The target was a bacterial DUF3467 domain-containing protein.

Target sequence: MPNDKNPAQGGQGGQVPQQNQIKIADNIPGAEYANMMQVNHTQEEFMMVYMNVAGQSGRVASKVLTSPGHMKRIVSALADNIKKYEGRFGEIKVADAPQTNTGIGFEERK

Starting binder sequence: GKGLYSIEAGYAEDENVVFFEAKIKAKEEGSEDAHHANLIMDVPKSDFKSKEDIEKKFELFVETAKKSAEEIAENL

Predicted complex (target, then binder):
């Protein structure tokens, strides 16, 4: 162990200097399950609403607004992650998309 | 209360869940432009005793979609 002390930094790891990254505070105590979701848009933004429904009642877990361009990137990221999941764990088996069981035409609201 | 809306809704069963979806269009009266929304919901099959129970849940889902459509139409 002789004389190799010239590197003044001991292996302490040190605080990296350290504003080279985006700081994200997480003030949410935990994830909430969502079994219902609404998405809609205006010209300028998309909104996604995630909800947890039980019986005849529910609660909104989150509402998110984002730009149209970012929404396209979100869709791509979701698709990529599903593809990676299926490569490791097998195909996610879901029912075919529903046929329309009921249709309501345009209605004037009173 | 001058907005109009339309809804197309359905459900499908897989091994573990019943999947519900609605496609909503909302517009101002007289307008050709419609605003679009999608509503989706999964419910475990174990929540249902029969297809009749699924249909009752579907009716509630459609009423929920109507409320969503009304809110969208009001904010046009």
């Amino acid at each position: 162990m002789p004389n190799d002390k010239n590197p003044a930094q001991g292996g302490q790891g040190g605080q990296v200097p350290q504003q080279n990254q985006i700081k994200i505070a997480d003030n949410i105590p935990g994830a909430e399950y969502a079994n219902m979701m609404q998405v809609n848009h205006t010209q300028e933004e998309f909104m996604m609403v995630y909800m947890n429904v039980a019986g005849q009642s529910g609660r909104v877990a989150s509402k998110v607004l984002t730009s149209p361009g970012h929404m396209k990137r979100i869709v791509s990221a979701l698709a990529d992650n599903i593809k990676k999941y299926e490569g490791r764990f097998g195909e996610i088996k879901v029912a075919d998309a529903p046929q329309t069981n009921t249709g309501i035409g345009f209605e004037e609201r009173k | 209360g001058k907005g109009l809306y339309s809804i197309e809704a359905g459900y499908a069963e897989d091994e573990n869940v019943v999947f519900f979806e609605a496609k909503i269009k909302a517009k101002e009266e007289g307008s050709e432009d419609a605003h679009h929304a999608n509503l989706i919901m999964d419910v475990p099959k174990s929540d249902f005793k029969s297809k009749e129970d699924i249909e009752k849940k579907f009716e509630l889902f459609v009423e929920t979609a109507k409320k969503s459509a009304e809110e969208i139409a009001e904010n046009l």

All structures and binding outcomes here were computed, not measured.

The first variant was A12S + N38F + K57M, and its predicted binding was flat against the starting design, our initial reference. On the binder's first strand, Ser12 kept alanine's contact with target Pro98 and added a hydrogen bond to the backbone of target Asp96. On the third strand, Phe38 preserved the backbone pairing with target Val39. In the helix, Met57 lost lysine's hydrogen bond to the backbone of target Gly55. Gains and losses may have cancelled.

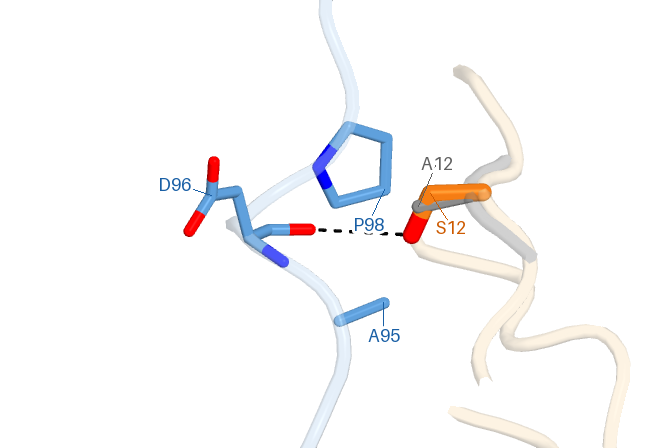
A12S with target Ala95, Asp96 and Pro98, showing the old side chain in gray, the new in orange and target residues in blue. In every panel, a dashed line is a polar contact in that particular model; a bond that most other predictions lack is treated as absent in the text.

The binder with A12T + K25R was a comparable predicted hit to the reference. Thr12 still rested on target Pro98, while Arg25, on the second strand, lay against target Phe106, which lysine had only grazed. Binder Tyr5 gained contact with target Arg109 but lost its backbone hydrogen bond to Phe106.

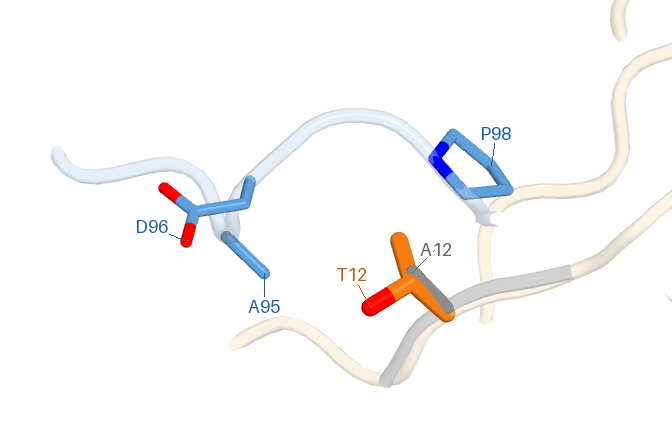
A12T with target Ala95, Asp96 and Pro98.

The computed affinity of the I7L variant came out even with the reference. Leucine kept the first strand's backbone hydrogen bond to target Ile104 and added packing against it, while the bond from binder Tyr5 to target Phe106 was again lost. Either aliphatic side chain seemed to suit this hydrophobic neighbour.

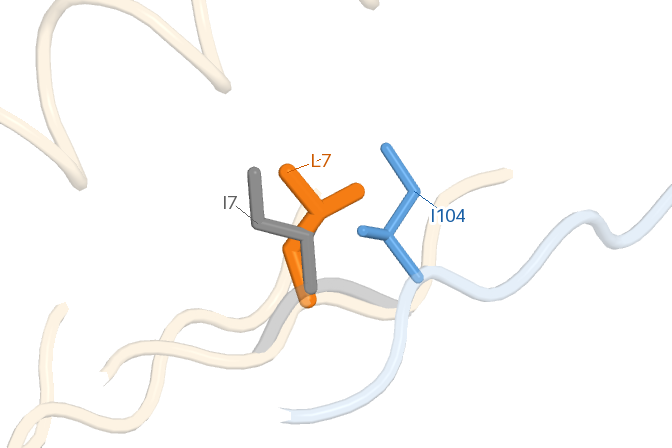
I7L beside target Ile104.

For K57Q, predicted binding was up. The helix's new glutamine hydrogen-bonded to the backbone of target Gly55, as lysine had. Binder Asp42 gained a further hydrogen bond to target Asn35 and binder Tyr5 lost its bond to target Phe106, but each shift had appeared earlier without benefit. The contacts therefore did not explain the gain; perhaps a neutral donor suited the site better than charged lysine or nonpolar methionine. This variant became the reference.

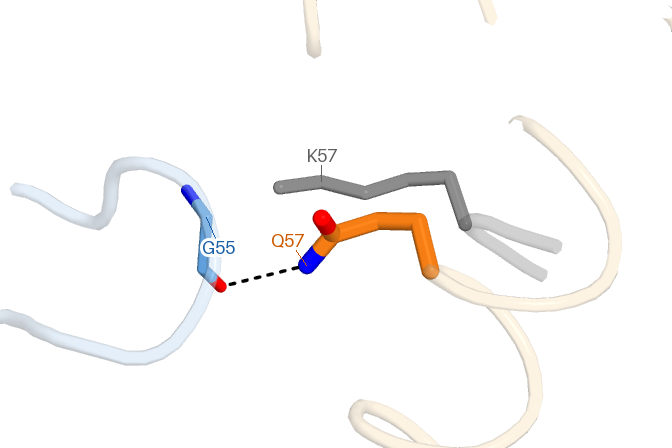
K57Q beside target Gly55.

With N38S, the binder was modelled as a comparable hit to the new reference. Like asparagine and phenylalanine, serine paired with target Val39 through the main chain, which probably explained this position's tolerance.

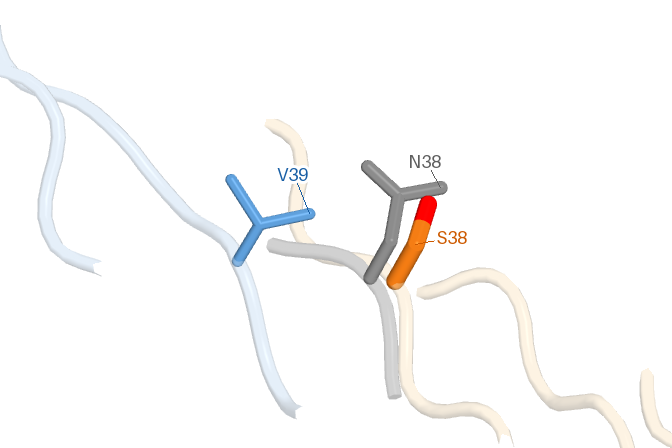
N38S beside target Val39.

The predicted affinity of the M41V variant came out far behind the reference. From the third strand, Met41 had contacted target Asn35, Met36 and Val53. Valine retained Asn35 and Met36 but fell short of Val53, suggesting that methionine's long, flexible side chain filled a hydrophobic space that a short, branched one could not.

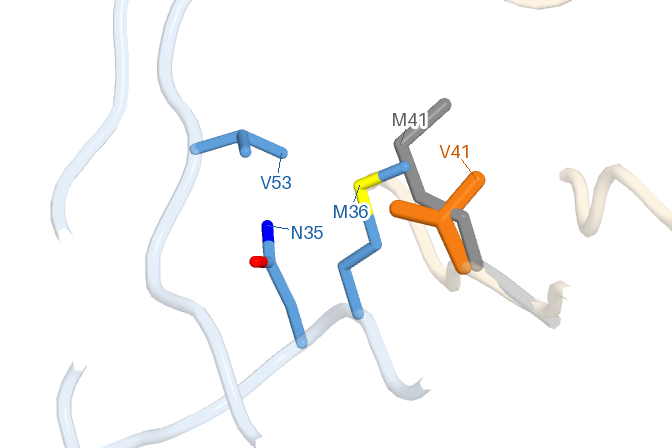
M41V with target Asn35, Met36 and Val53.

For Y5F + E8G + G10V, all on the first strand, computed binding was down. Tyr5 had only brushed target Phe106, whereas Phe5 lay against target Glu108. Position 8 had no persistent contact before or after, and Val10 lost glycine's glancing approach to target Pro98 and Asn101. Glycine at 8 may have loosened the strand, or valine at 10 may have fitted poorly, but neither was tested alone.

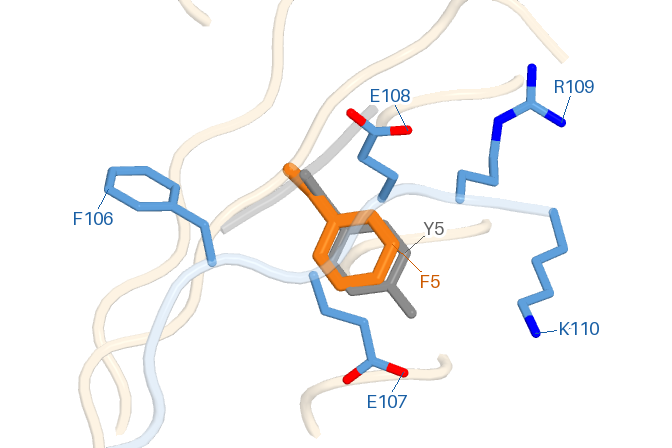
Y5F with target residues Phe106 through Lys110.

The binder carrying L4A + A37P was a weaker predicted hit than the reference. Ala4 skimmed target Phe106 and Glu108, where the reference's leucine had made no lasting contact. Pro37 kept alanine's contact with target Asn40, and binder His35 gained a hydrogen bond to the backbone of target His41. None of this explained the decline, though proline, with its constrained ring and missing amide hydrogen, may have strained the third strand.

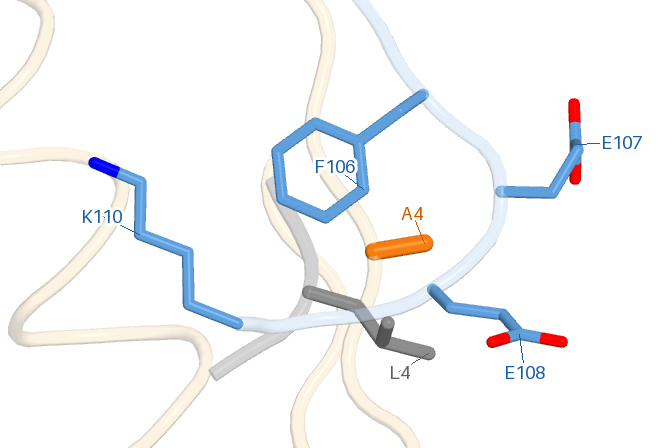
L4A with target Phe106, Glu107, Glu108 and Lys110.

Set against the reference, the modelled affinity of A37M + L39Q + S68N came out even. Met37 stayed against target Asn40. Gln39 kept leucine's contacts with target Met36 and Gln38 and added a hydrogen bond to the latter, while Asn68 in the helix bonded to Gln38 as serine had. The extra polar contact brought no net gain, possibly because burying an amide costs it its bonds to water.

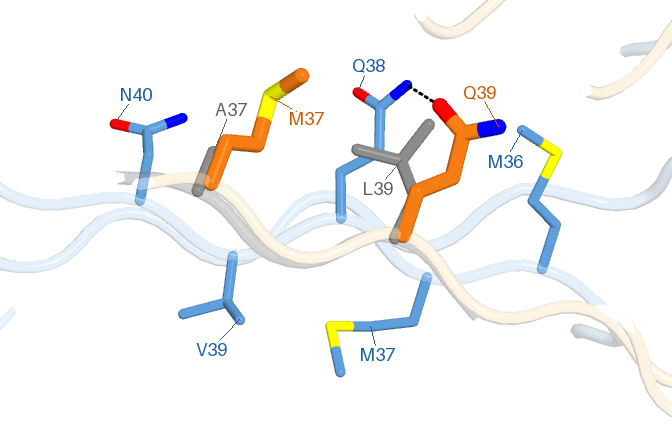
L39Q and A37M with target residues Met36 through Asn40.

For S6A + V17N + L39I, predicted binding was up. On the first strand, Ala6 settled against target Gly105 and Phe106, where serine had only grazed Phe106. Position 17, on the second strand, had no stable target contact either way. Ile39 met target Met36 and Gln38 as leucine had, and binder Val62 gained contact with target Thr102. Closer nonpolar packing at 6 and isoleucine's preference for strands were plausible contributors, though they could not be separated. All three edits entered the reference.

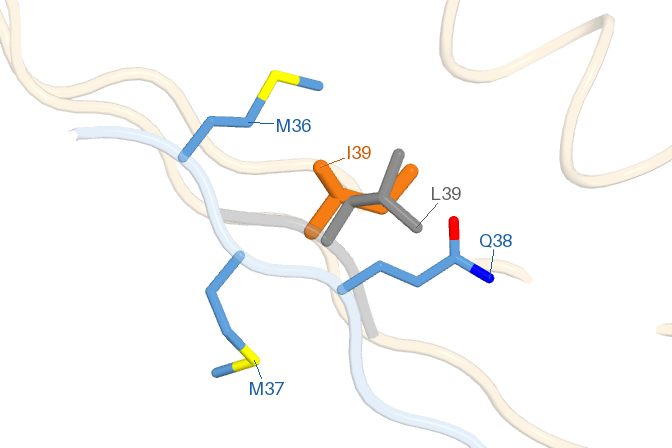
L39I with target Met36, Met37 and Gln38.

The binder with D14N + H35Q was a stronger predicted hit than that reference. In a binder loop, Asp14 had touched target Val94 and Ala95, while Asn14 kept only Ala95. Gln35, like histidine, hardly reached target His41. Binder Asp42 lost its extra bond to target Asn35, and binder Val62 left target Thr102. The contacts did not account for the improvement, although removing a charge beside nonpolar residues might have helped. Both edits were carried forward.

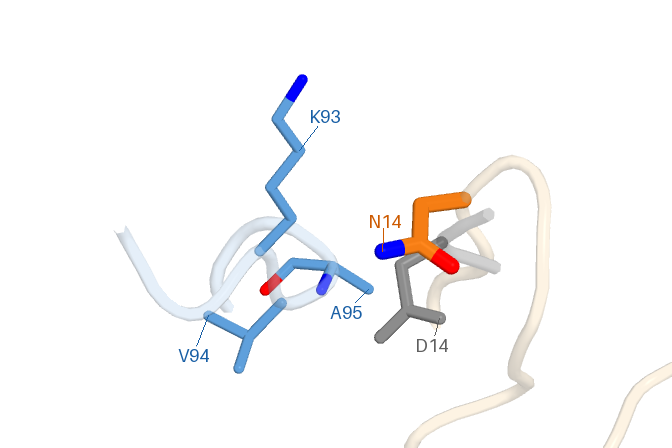
D14N with target Lys93, Val94 and Ala95.

The expected affinity of the E70D + E74H variant came out level with the updated reference. Both helix positions faced target Arg109: Asp70 made fuller contact than glutamate had, and His74 added a hydrogen bond to the existing packing. Losing a negative charge near the arginine may have offset those gains.

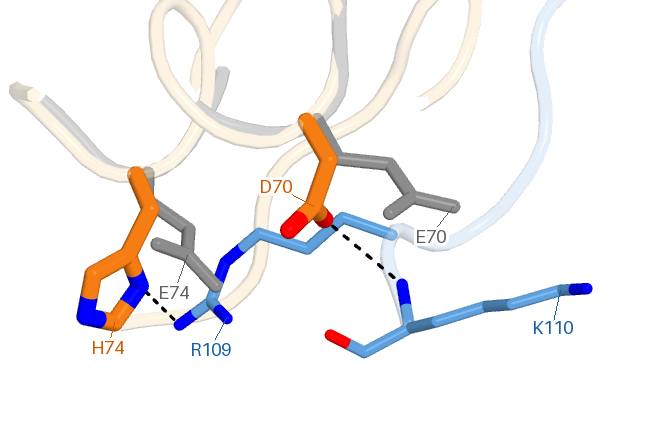
E74H and E70D with target Arg109 and Lys110.

For I7E, computed binding was sharply down. Ile7 had both paired with the backbone of target Ile104 and packed against it; glutamate did neither and merely brushed target Thr102. Along the same strand, binder Leu4 lost target Glu107 and Glu108, and binder Tyr5 lost its backbone bond to Glu107. Since leucine had been tolerated, the likely cause was a charge in a hydrophobic site, disrupting the strand pairing.

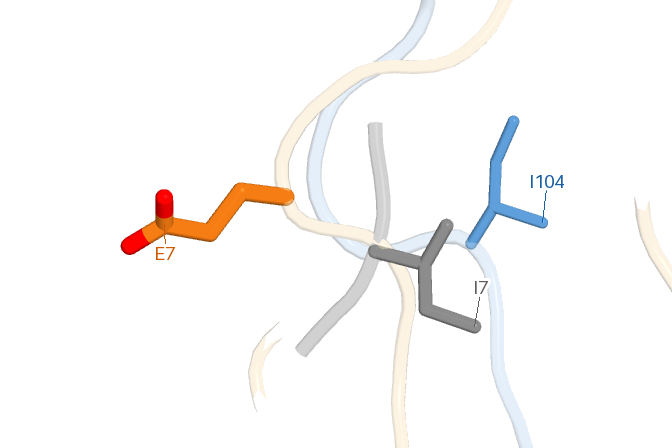
I7E beside target Ile104.

With E13T, the binder was a comparable predicted hit to the reference. Both residues made only marginal contact with target Ala95. Further along the first strand, Tyr5 switched its backbone bond from target Glu107 to Phe106, and binder Leu4 lost target Glu107 and Glu108, suggesting that those particular contacts were dispensable.

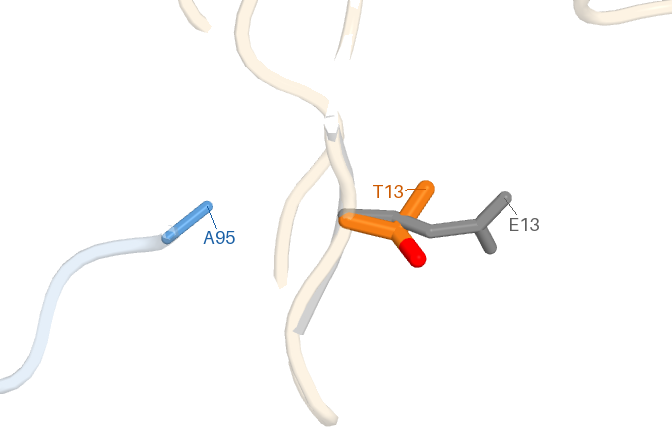
E13T beside target Ala95.

The modelled affinity of K27R + D42N + S68I came out behind the reference. On the second strand, Arg27 exchanged lysine's packing against target Phe106 for a salt bridge with target Glu107. Asn42 kept the backbone pairing with target Asn35, and Ile68 touched target Gln38 without serine's hydrogen bond. Uncovering the aromatic ring or depriving the glutamine of a partner could each have outweighed the salt bridge, but no edit was isolated.

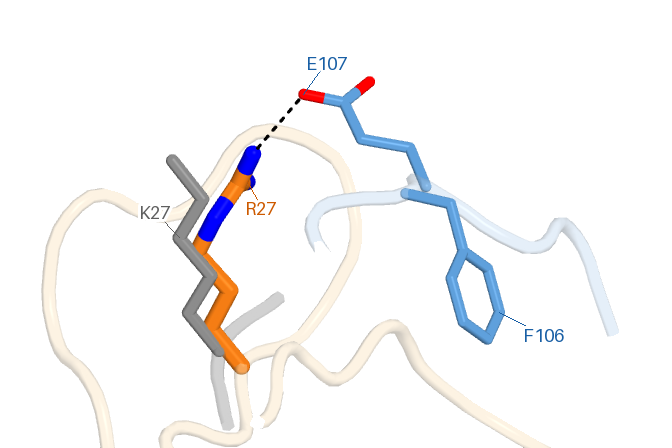
K27R with target Phe106 and Glu107.

For Y5N + V43N, predicted binding was down. Tyr5 had lain against target Glu107 and paired with its backbone, whereas Asn5 held no lasting contact. On the third strand, Asn43 skimmed target Asn35 as valine had, and also Val53. Binder Asp42 regained its extra bond to Asn35, but binder Leu4, Tyr11 and Glu21 lost contacts with target Glu107, Asn101 and Pro98, respectively. Asparagine favors strands less than either residue it replaced, so either edit could have loosened the sheet.

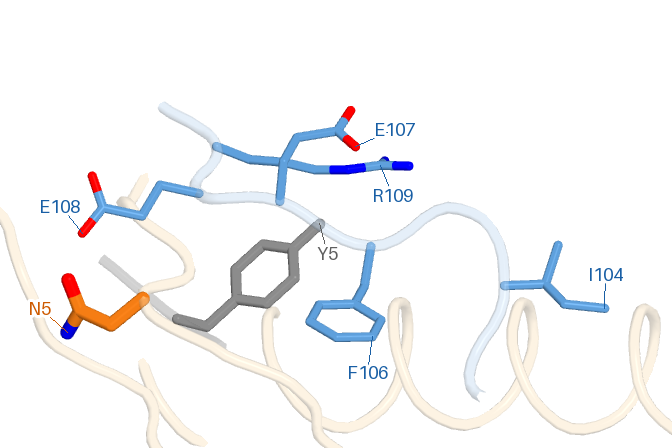
Y5N with target Ile104 and Phe106 through Arg109.

The best design overall carried S6A + D14N + V17N + H35Q + L39I + K57Q. Its predicted binding was far better than the starting design's, and its interface was modelled with confidence.

Final binder sequence: GKGLYAIEAGYAENENNVFFEAKIKAKEEGSEDAQHANIIMDVPKSDFKSKEDIEKQFELFVETAKKSAEEIAENL

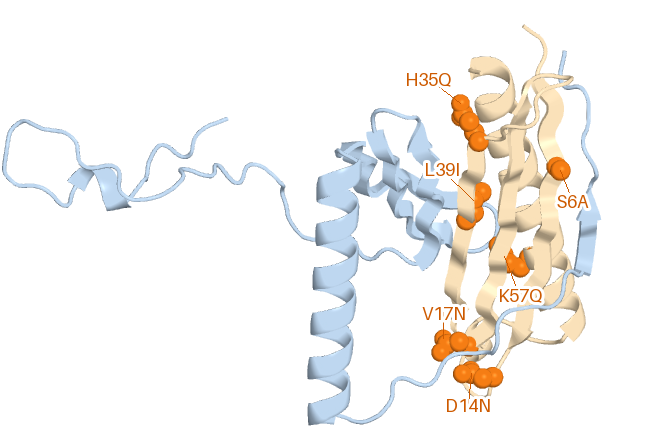
The final complex, with the target pale blue, the binder pale orange and side chains that differ from the start as orange spheres.

Taken together, the predictions favored a binder that paired backbones with two stretches of the target: its first strand along target Asn101 to Arg109, and its third along target Asn35 to Val39. The clearest side-chain preferences were an aliphatic residue at binder position 7, isoleucine or leucine, against target Ile104, and a long hydrophobic one, methionine, at 41 to reach target Val53. At binder position 57, neutral glutamine bonding to target Gly55 was preferred to lysine.

Combined edits gave more tentative support to binder Tyr5, Ala6 and Ile39 in the strands, the amides Asn14, Asn17 and Gln35, Lys27 against target Phe106, and a hydrogen-bonding residue at 68 for target Gln38. Binder positions 12, 13, 38, 70 and 74 tolerated the changes tried, and extra hydrogen bonds did not reliably help. The predictions argued most strongly against a negative charge at 7 or a short side chain at 41, and less certainly against glycine at 8, proline at 37 and asparagine at 5 or 43, all poor strand formers placed in the strands that held the target.